Nanobody mutations against ribonuclease VapC

The target is ribonuclease VapC from Actinomycetota: MKVIDASAFIDSVSHGERGPALGLHLEDDLFAPDLLVSEVLAFLRRKLQQGKLTQAEADDLVQRFRRAPIEYLHTWPYAEQIWQWRHTMTAYDATYVALAADLGATLVTSDLRLARAAAGLVPVIAV

The starting nanobody, numbered sequentially along its chain, is: QVQLQESGGGLVQAGGSLRLSCAASGNTFDINVMGWYRQAPGKEREFVAAITDRGSTNYADSVKGRFTISRDNAKNTVYLQMNSLKPEDTAVYYCASIAPLYWGQGTQVTVSS

The two are predicted to dock like this:
Amino acid sequence: MKVIDASAFIDSVSHGERGPALGLHLEDDLFAPDLLVSEVLAFLRRKLQQGKLTQAEADDLVQRFRRAPIEYLHTWPYAEQIWQWRHTMTAYDATYVALAADLGATLVTSDLRLARAAAGLVPVIAV
Amino acid sequence: QVQLQESGGGLVQAGGSLRLSCAASGNTFDINVMGWYRQAPGKEREFVAAITDRGSTNYADSVKGRFTISRDNAKNTVYLQMNSLKPEDTAVYYCASIAPLYWGQGTQVTVSS
């Protein structure tokens, strides 16, 4: 089982060839908190606004995201755990870490801040 | 606000089978995942298996192919079918949800040669 964040998803699909290491790790069953949806879409919107994606490219990435074989789990059951970690990580990071811990899964990310937050709590693959 | 109660532990001969149960009560709508952990004497508690509400499963390498986790959503109950038991499987088995937040009290499994 792998839990993925937005950075891992976007890096795996944006540059194909730059993601062989991500691609190998993403050949497992994929899981994410429902927070992932907002984070991916917000990232794509920012890239579109910055002129770093065309509208057609952004629309294609949204459809690829919708088709991705990811099992989504609700964020709200982790509210107490997220609160207990409030002094050591952001609520956003704690959501991914809590789900990975609950599943006994490995967290896959290319975000070094999330990787550091998860270190020592769950297995991490930082790419 | 979730309470977890394990049952089904006991003494079994090596190569035998045992089925553990974990009944969840209280605010069970808060449960994404239910799992099993174990703690042998003098060791840290270790992950055994987990199952999502949709039935996706994860196993520790040490138990793959021998143990099967399942759930009955109508009863809010999770099961651990343990086959081909070894003396190394001797431990207190804990049911858990929202790990490490909610734990059962544990059930002893002893595998004799």
């Amino acid at each position: 089982m792998k839990v993925i964040d937005a950075s891992a998803f976007i890096d795996s699909v944006s540059h194909g060839e730059r993601g062989p290491a991500l691609g190998l790790h993403l050949e497992d069953d994929l899981f994410a908190p429902d927070l992932l949806v907002s984070e991916v879409l917000a990232f794509l919107r920012r890239k579109l606004q910055q002129g770093k994606l065309t509208q057609a490219e952004a629309d294609d990435l949204v459809q690829r995201f919708r088709r991705a074989p990811i099992e989504y789990l609700h964020t709200w059951p982790y509210a107490e755990q997220i609160w207990q970690w409030r002094h050591t990580m952001t609520a956003y990071d704690a959501t991914y870490v809590a789900l990975a811990a609950d599943l006994g899964a490995t967290l896959v990310t290319s975000d070094l801040r999330l990787a550091r937050a998860a270190a020592g709590l769950v297995p991490v693959i930082a790419v | 606000q979730v309470q977890l109660q394990e049952s089904g532990g006991g003494l079994v001969q090596a190569g035998g089978s045992l089925r553990l149960s974990c009944a969840a009560s209280g605010n069970t709508f808060d449960i994404n995942v239910m799992g099993w952990y174990r703690q042998a004497p003098g060791k840290e508690r270790e992950f055994v298996a987990a199952i999502t509400d949709r039935g996706s499963t994860n196993y520790a390498d040490s138990v793959k192919g021998r143990f099967t986790i399942s759930r009955d959503n109508a009863k809010n109950t999770v099961y651990l079918q343990m086959n081909s038991l070894k003396p190394e499987d001797t431990a207190v088995y804990y049911c858990a949800s929202i790990a490490p937040l909610y734990w059962g009290q544990g059930t002893q499994v002893t595998v004799s040669s």

Every structure and binding outcome here is computed rather than measured.

1. What happens when the starting nanobody, the first reference, changes valine 33 to isoleucine and isoleucine 98 to phenylalanine? Val33, in CDR1, rests against the target's Asp102 and Leu103, while Ile98, in CDR3, touches Pro77 and Tyr78 and hydrogen-bonds to Asp102 through its backbone. The variant is predicted to bind far worse, with no reliable placement on the target. Both side chains grow, so either may crowd the interface.

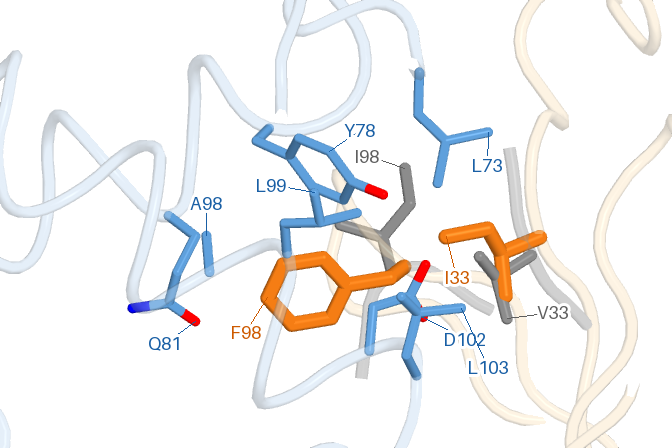
Isoleucine 98 to phenylalanine and valine 33 to isoleucine are shown near the target's Tyr78, Asp102 and Leu103, with old side chains gray, new ones orange and target residues blue. In every panel, a dashed line is a polar contact in that particular model; the text counts only contacts that most of the models share.

2. How does the reference respond to arginine 54 to leucine and threonine 57 to arginine, both in CDR2? Arg54 lies against the target's Glu71, and Thr57 grazes its Met1. Predicted affinity falls sharply, and the complex becomes uncertain. Removing a positive charge beside Glu71 is a plausible cause, though the new arginine could also contribute.

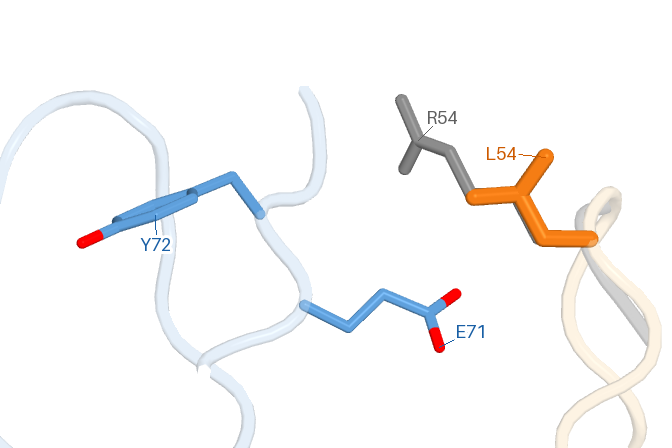
Arginine 54 to leucine is shown beside the target's Glu71 and Tyr72.

3. What follows from threonine 52 to proline in CDR2 and tyrosine 102 to lysine in CDR3? Thr52 hydrogen-bonds to the target's Glu71 and touches Leu73, while the nanobody's Tyr102 only brushes the target's Glu80. This is a much poorer predicted binder, without a dependable pose. Proline lacks threonine's hydroxyl and may distort the loop, but its effect cannot be separated from the lysine's.

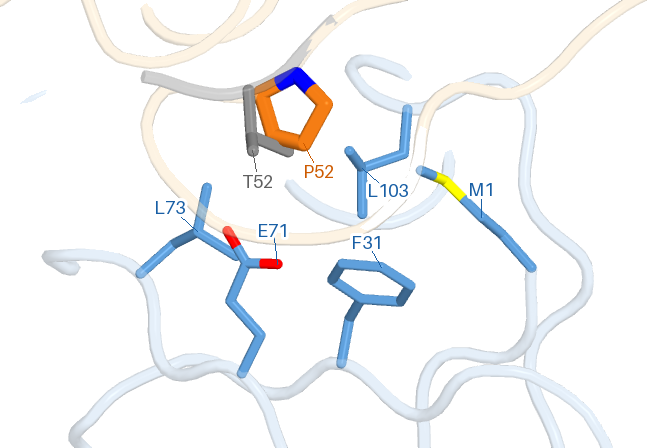
Threonine 52 to proline is overlaid on the reference's pose near the target's Glu71 and Leu73.

4. What does asparagine 32 to methionine do in CDR1? Asn32 touches the target's Leu73 and Pro77 and hydrogen-bonds to Tyr78 and the backbone of His74. The modelled interaction gets much stronger, and this variant becomes the reference. Met32 makes no consistent contact itself, but the nanobody's Thr28 now meets the target's Trp76, and its Ile31 meets His74 and Trp76. The benefit may therefore come from the loop settling differently against these ring-shaped side chains.

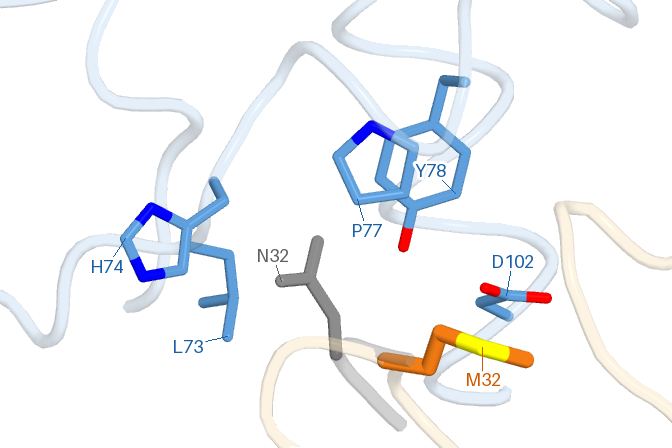
Asparagine 32 to methionine is shown among the target's Leu73, His74, Pro77 and Tyr78.

5. How does the reference, now carrying Met32, take leucine 101 to isoleucine? Leu101, in CDR3, lies against the target's Glu80 and Gln84. The variant is predicted to bind far worse. Ile101 keeps those partners and adds Gln81, so the contacts do not explain the loss. Isoleucine branches closer to the backbone, which might suit this loop poorly.

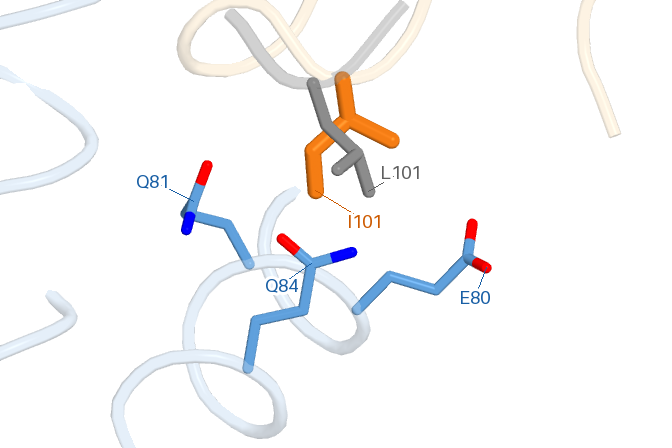
Leucine 101 to isoleucine is shown with the target's Glu80, Gln81 and Gln84.

6. What if aspartate 30 to asparagine accompanies leucine 101 to isoleucine? Asp30, in CDR1, has no lasting target contact, and Leu101 touches the target's Glu80 and Gln84. Predicted affinity falls steeply. Ile101 meets Glu80 and Gln81, and CDR1 shifts so that Phe29 and Asn30 replace Thr28 and Ile31 against the target's Trp76. Since Ile101 alone brings a large predicted loss, it may account for this one too.

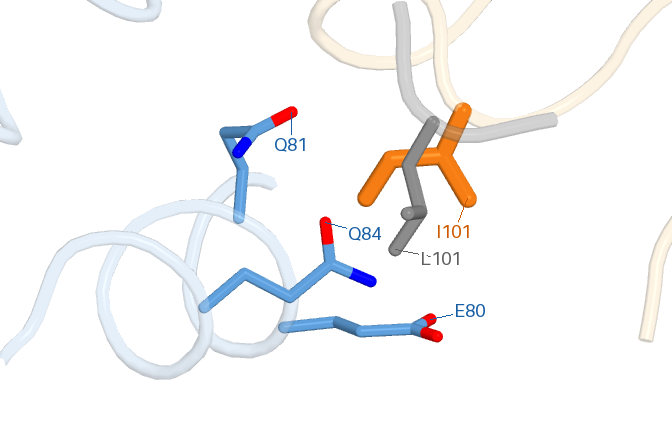
Leucine 101 to isoleucine is shown beside the target's Glu80, Gln81 and Gln84.

7. What comes of pairing aspartate 30 to asparagine with serine 56 to arginine? Asp30 has no regular partner, while Ser56, in CDR2, touches the target's Phe31 and hydrogen-bonds to Glu71. The modelled interaction gets much weaker. With no trustworthy pose, there are no contacts to show which mutation is responsible.

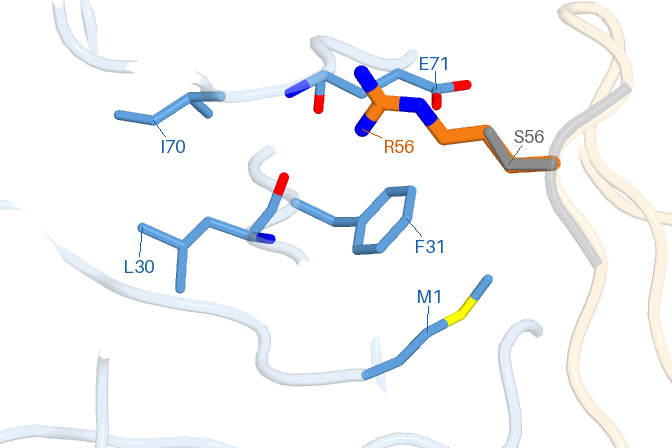
Serine 56 to arginine is overlaid on the reference's pose near the target's Phe31 and Glu71.

8. How does serine 56 to arginine fare with proline 100 to tryptophan? Ser56 contacts the target's Phe31 and Glu71, and Pro100, in CDR3, skims its Asp102. Predicted affinity rises, and both mutations join Met32 in the reference. Arg56 forms salt bridges with the target's Asp29 and Glu71 and lies against Phe31, while the nanobody's Thr52 loses its hydrogen bond to Glu71. Trp100 reaches the target's Ala101 and Leu121. Charge pairing and added hydrophobic contact could each help, and Arg56 is evidently tolerated in this combination.

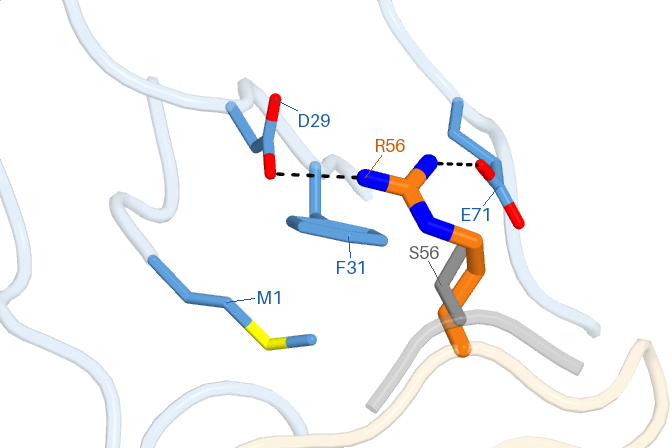
Serine 56 to arginine is shown with the target's Asp29, Phe31 and Glu71.

9. What is the effect of valine 33 to isoleucine with alanine 99 to methionine? Val33 touches the target's Asp102 and Leu103. Ala99, in CDR3, sits against the target's Tyr78 and Ala98, with backbone hydrogen bonds to Gln81 and Asp102. The result is a far poorer predicted binder with no settled pose. Either larger side chain might push CDR3 away from those bonds.

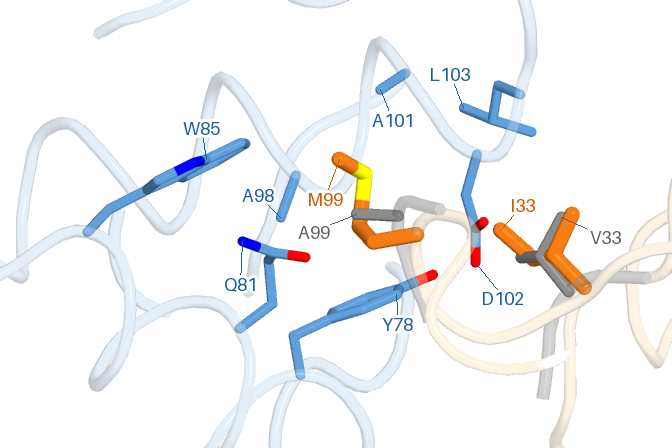
Alanine 99 to methionine and valine 33 to isoleucine are shown near the target's Tyr78, Ala98, Asp102 and Leu103.

10. What do alanine 50 to serine and asparagine 58 to aspartate do in CDR2? Ala50 rests on the target's Leu103, while Asn58 touches Met1 and hydrogen-bonds to the backbone at Leu103 and Gly104. The variant is predicted to bind much worse, and its placement is unreliable. Serine puts a polar group against leucine, and aspartate cannot donate hydrogen bonds as asparagine does, so either could be costly.

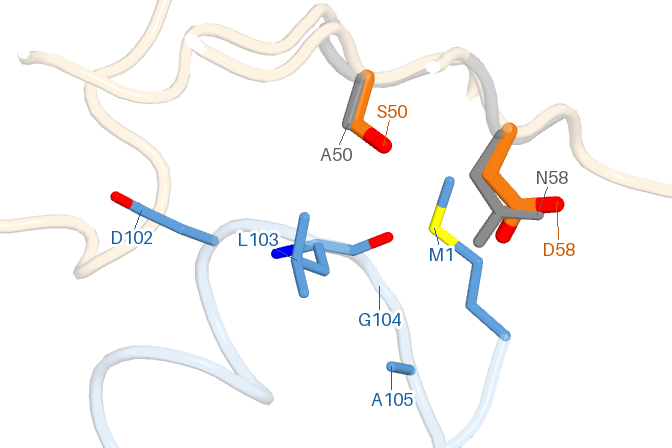
Asparagine 58 to aspartate and alanine 50 to serine are overlaid on the reference's pose near the target's Met1, Leu103 and Gly104.

11. How do isoleucine 98 to leucine and tryptophan 100 to phenylalanine compare with the reference? Ile98 touches the target's Pro77 and Tyr78 and bonds to Asp102 through its backbone, while Trp100 touches Ala101 and Leu121. The modelled interaction gets weaker. Leu98 loses Tyr78, Phe100 loses Leu121, and CDR1 rearranges. The smaller ring may fall short of the hydrophobic patch, although neither mutation is tested alone.

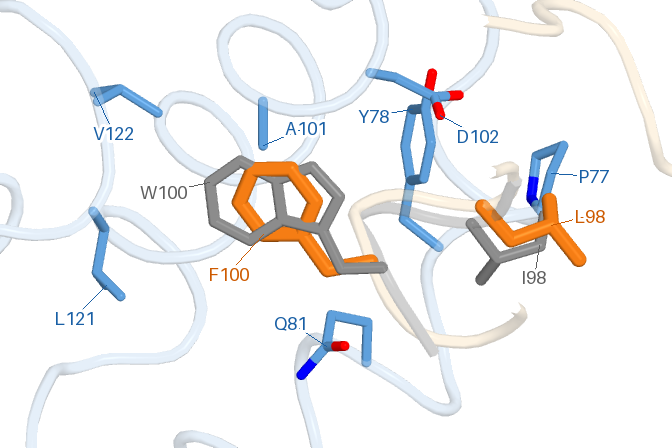
Isoleucine 98 to leucine and tryptophan 100 to phenylalanine are shown near the target's Pro77, Tyr78, Ala101 and Leu121.

12. What about isoleucine 98 to arginine on its own? Ile98 lies against the target's Pro77 and Tyr78, with its backbone bonded to Asp102. Predicted affinity is about the same, and the reference stands. Arg98 keeps the backbone bond and exchanges the packing for a salt bridge with the target's Glu80, while CDR1 shifts around Trp76. The gains and losses may roughly cancel.

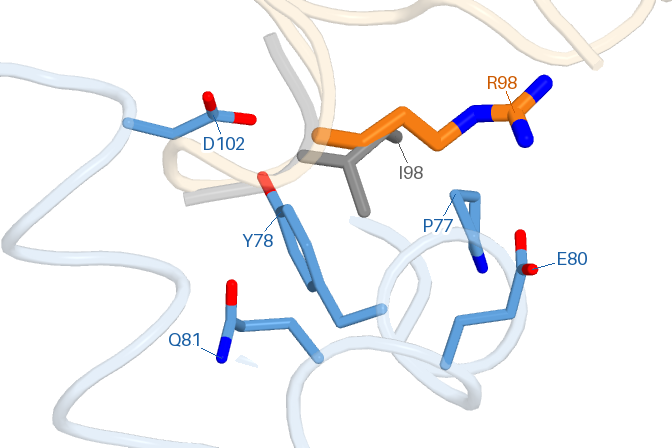
Isoleucine 98 to arginine is shown with the target's Pro77, Tyr78, Glu80 and Asp102.

13. What results from phenylalanine 29 to serine and isoleucine 98 to histidine? Phe29, in CDR1, has no persistent target contact, and Ile98 touches the target's Pro77, Tyr78 and Asp102. This is a better predicted binder, and both mutations enter the reference. Ser29 makes no steady contact either, and His98 retains only the backbone bond to Asp102, so their own contacts do not explain the gain. It may reflect a shift in CDR1, whose Asp30 now meets the target's Trp76 and Pro77 while Met32 meets Leu73.

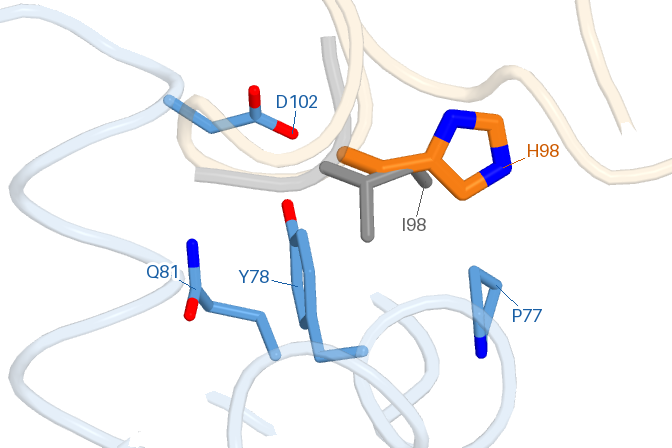
Isoleucine 98 to histidine is shown near the target's Pro77, Tyr78 and Asp102.

14. How does this reference handle valine 33 to arginine and tryptophan 100 to isoleucine? Val33 touches the target's Asp102 and Leu103, and Trp100 lies against its Trp85, Ala101 and Leu121. Predicted affinity falls a long way, and no convincing pose emerges. Arginine may be too long for valine's place despite the nearby acid, and isoleucine offers less surface than tryptophan.

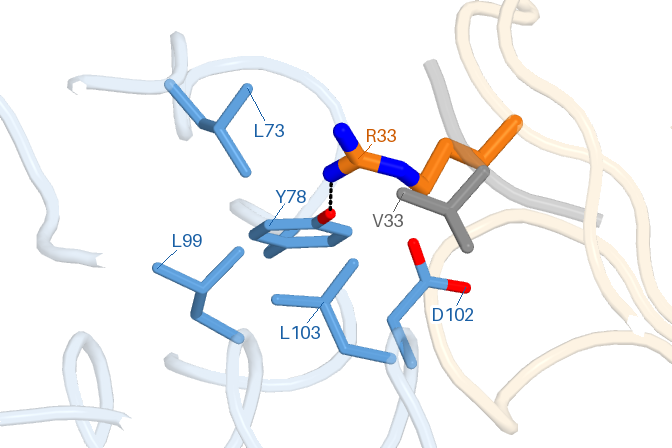
Valine 33 to arginine is shown near the target's Leu73, Asp102 and Leu103.

15. What happens with valine 33 to tyrosine and leucine 101 to asparagine? Val33 sits against the target's Asp102 and Leu103, and Leu101 against its Glu80. The modelled interaction gets far weaker, leaving the pose in doubt. Every enlargement of position 33 accompanies a large predicted loss, suggesting limited room, but each comes with a second mutation.

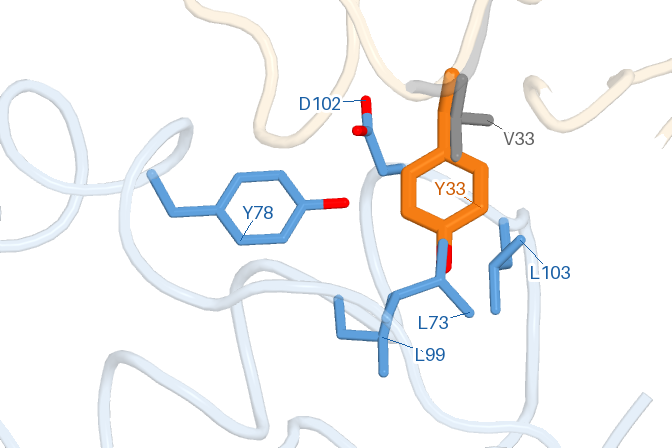
Valine 33 to tyrosine is overlaid on the reference's pose near the target's Tyr78, Asp102 and Leu103.

16. What do aspartate 30 to asparagine and alanine 50 to valine change? Asp30 touches the target's Trp76 and Pro77, and Ala50 its Leu103. The variant is predicted to bind worse. Both new residues keep those partners, but the nanobody's Phe47 loses Leu103 and its His98 loses the backbone bond to the target's Asp102. Valine's extra bulk may nudge the surfaces apart, though Asn30 could share the blame.

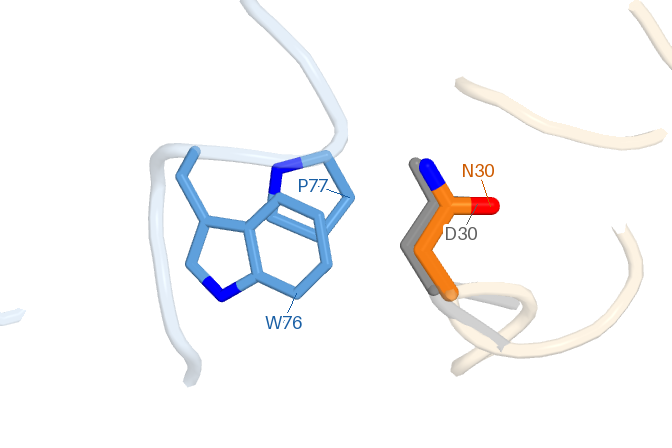
Aspartate 30 to asparagine is shown beside the target's Trp76 and Pro77.

The best design overall is variant 13, carrying Ser29, Met32, Arg56, His98 and Trp100. It is predicted to bind far better than the starting nanobody, with a confidently modelled interface, and its sequence is: QVQLQESGGGLVQAGGSLRLSCAASGNTSDIMVMGWYRQAPGKEREFVAAITDRGRTNYADSVKGRFTISRDNAKNTVYLQMNSLKPEDTAVYYCASHAWLYWGQGTQVTVSS

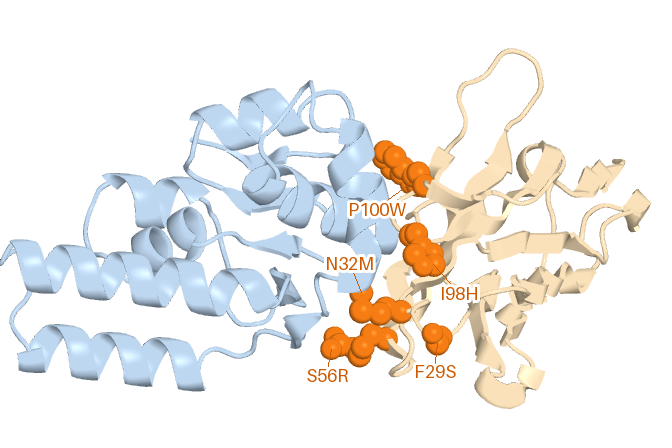
The whole final complex is shown with the target pale blue, the nanobody pale orange and side chains that differ from the start as orange spheres.

The predictions favor a binder that closely surrounds the target's Asp102, Leu103 and Gly104. The nanobody does this with compact Val33 and Ala50, framework Phe47, hydrogen bonds from Asn58 to the target's backbone, and backbone bonds from His98 and Ala99 to Asp102. Position 98 accepts varied side chains, so its backbone probably matters most.

Around that center, the models favor arginines at nanobody positions 54 and 56 facing the target's acidic Glu71 and Asp29, and a large aromatic at 100 against Trp85, Ala101 and Leu121. In CDR1 they favor methionine at 32, which in the final complex lies against the target's Leu73, His74, Pro77 and Tyr78, with Asp30 beside Trp76.

The clearest thing to avoid is isoleucine in place of the nanobody's Leu101. On the weaker evidence of paired mutations, the predictions also discourage enlarging nanobody positions 33, 50 or 99, shrinking Trp100, putting proline at 52, and replacing Asp30, Arg54 or Asn58.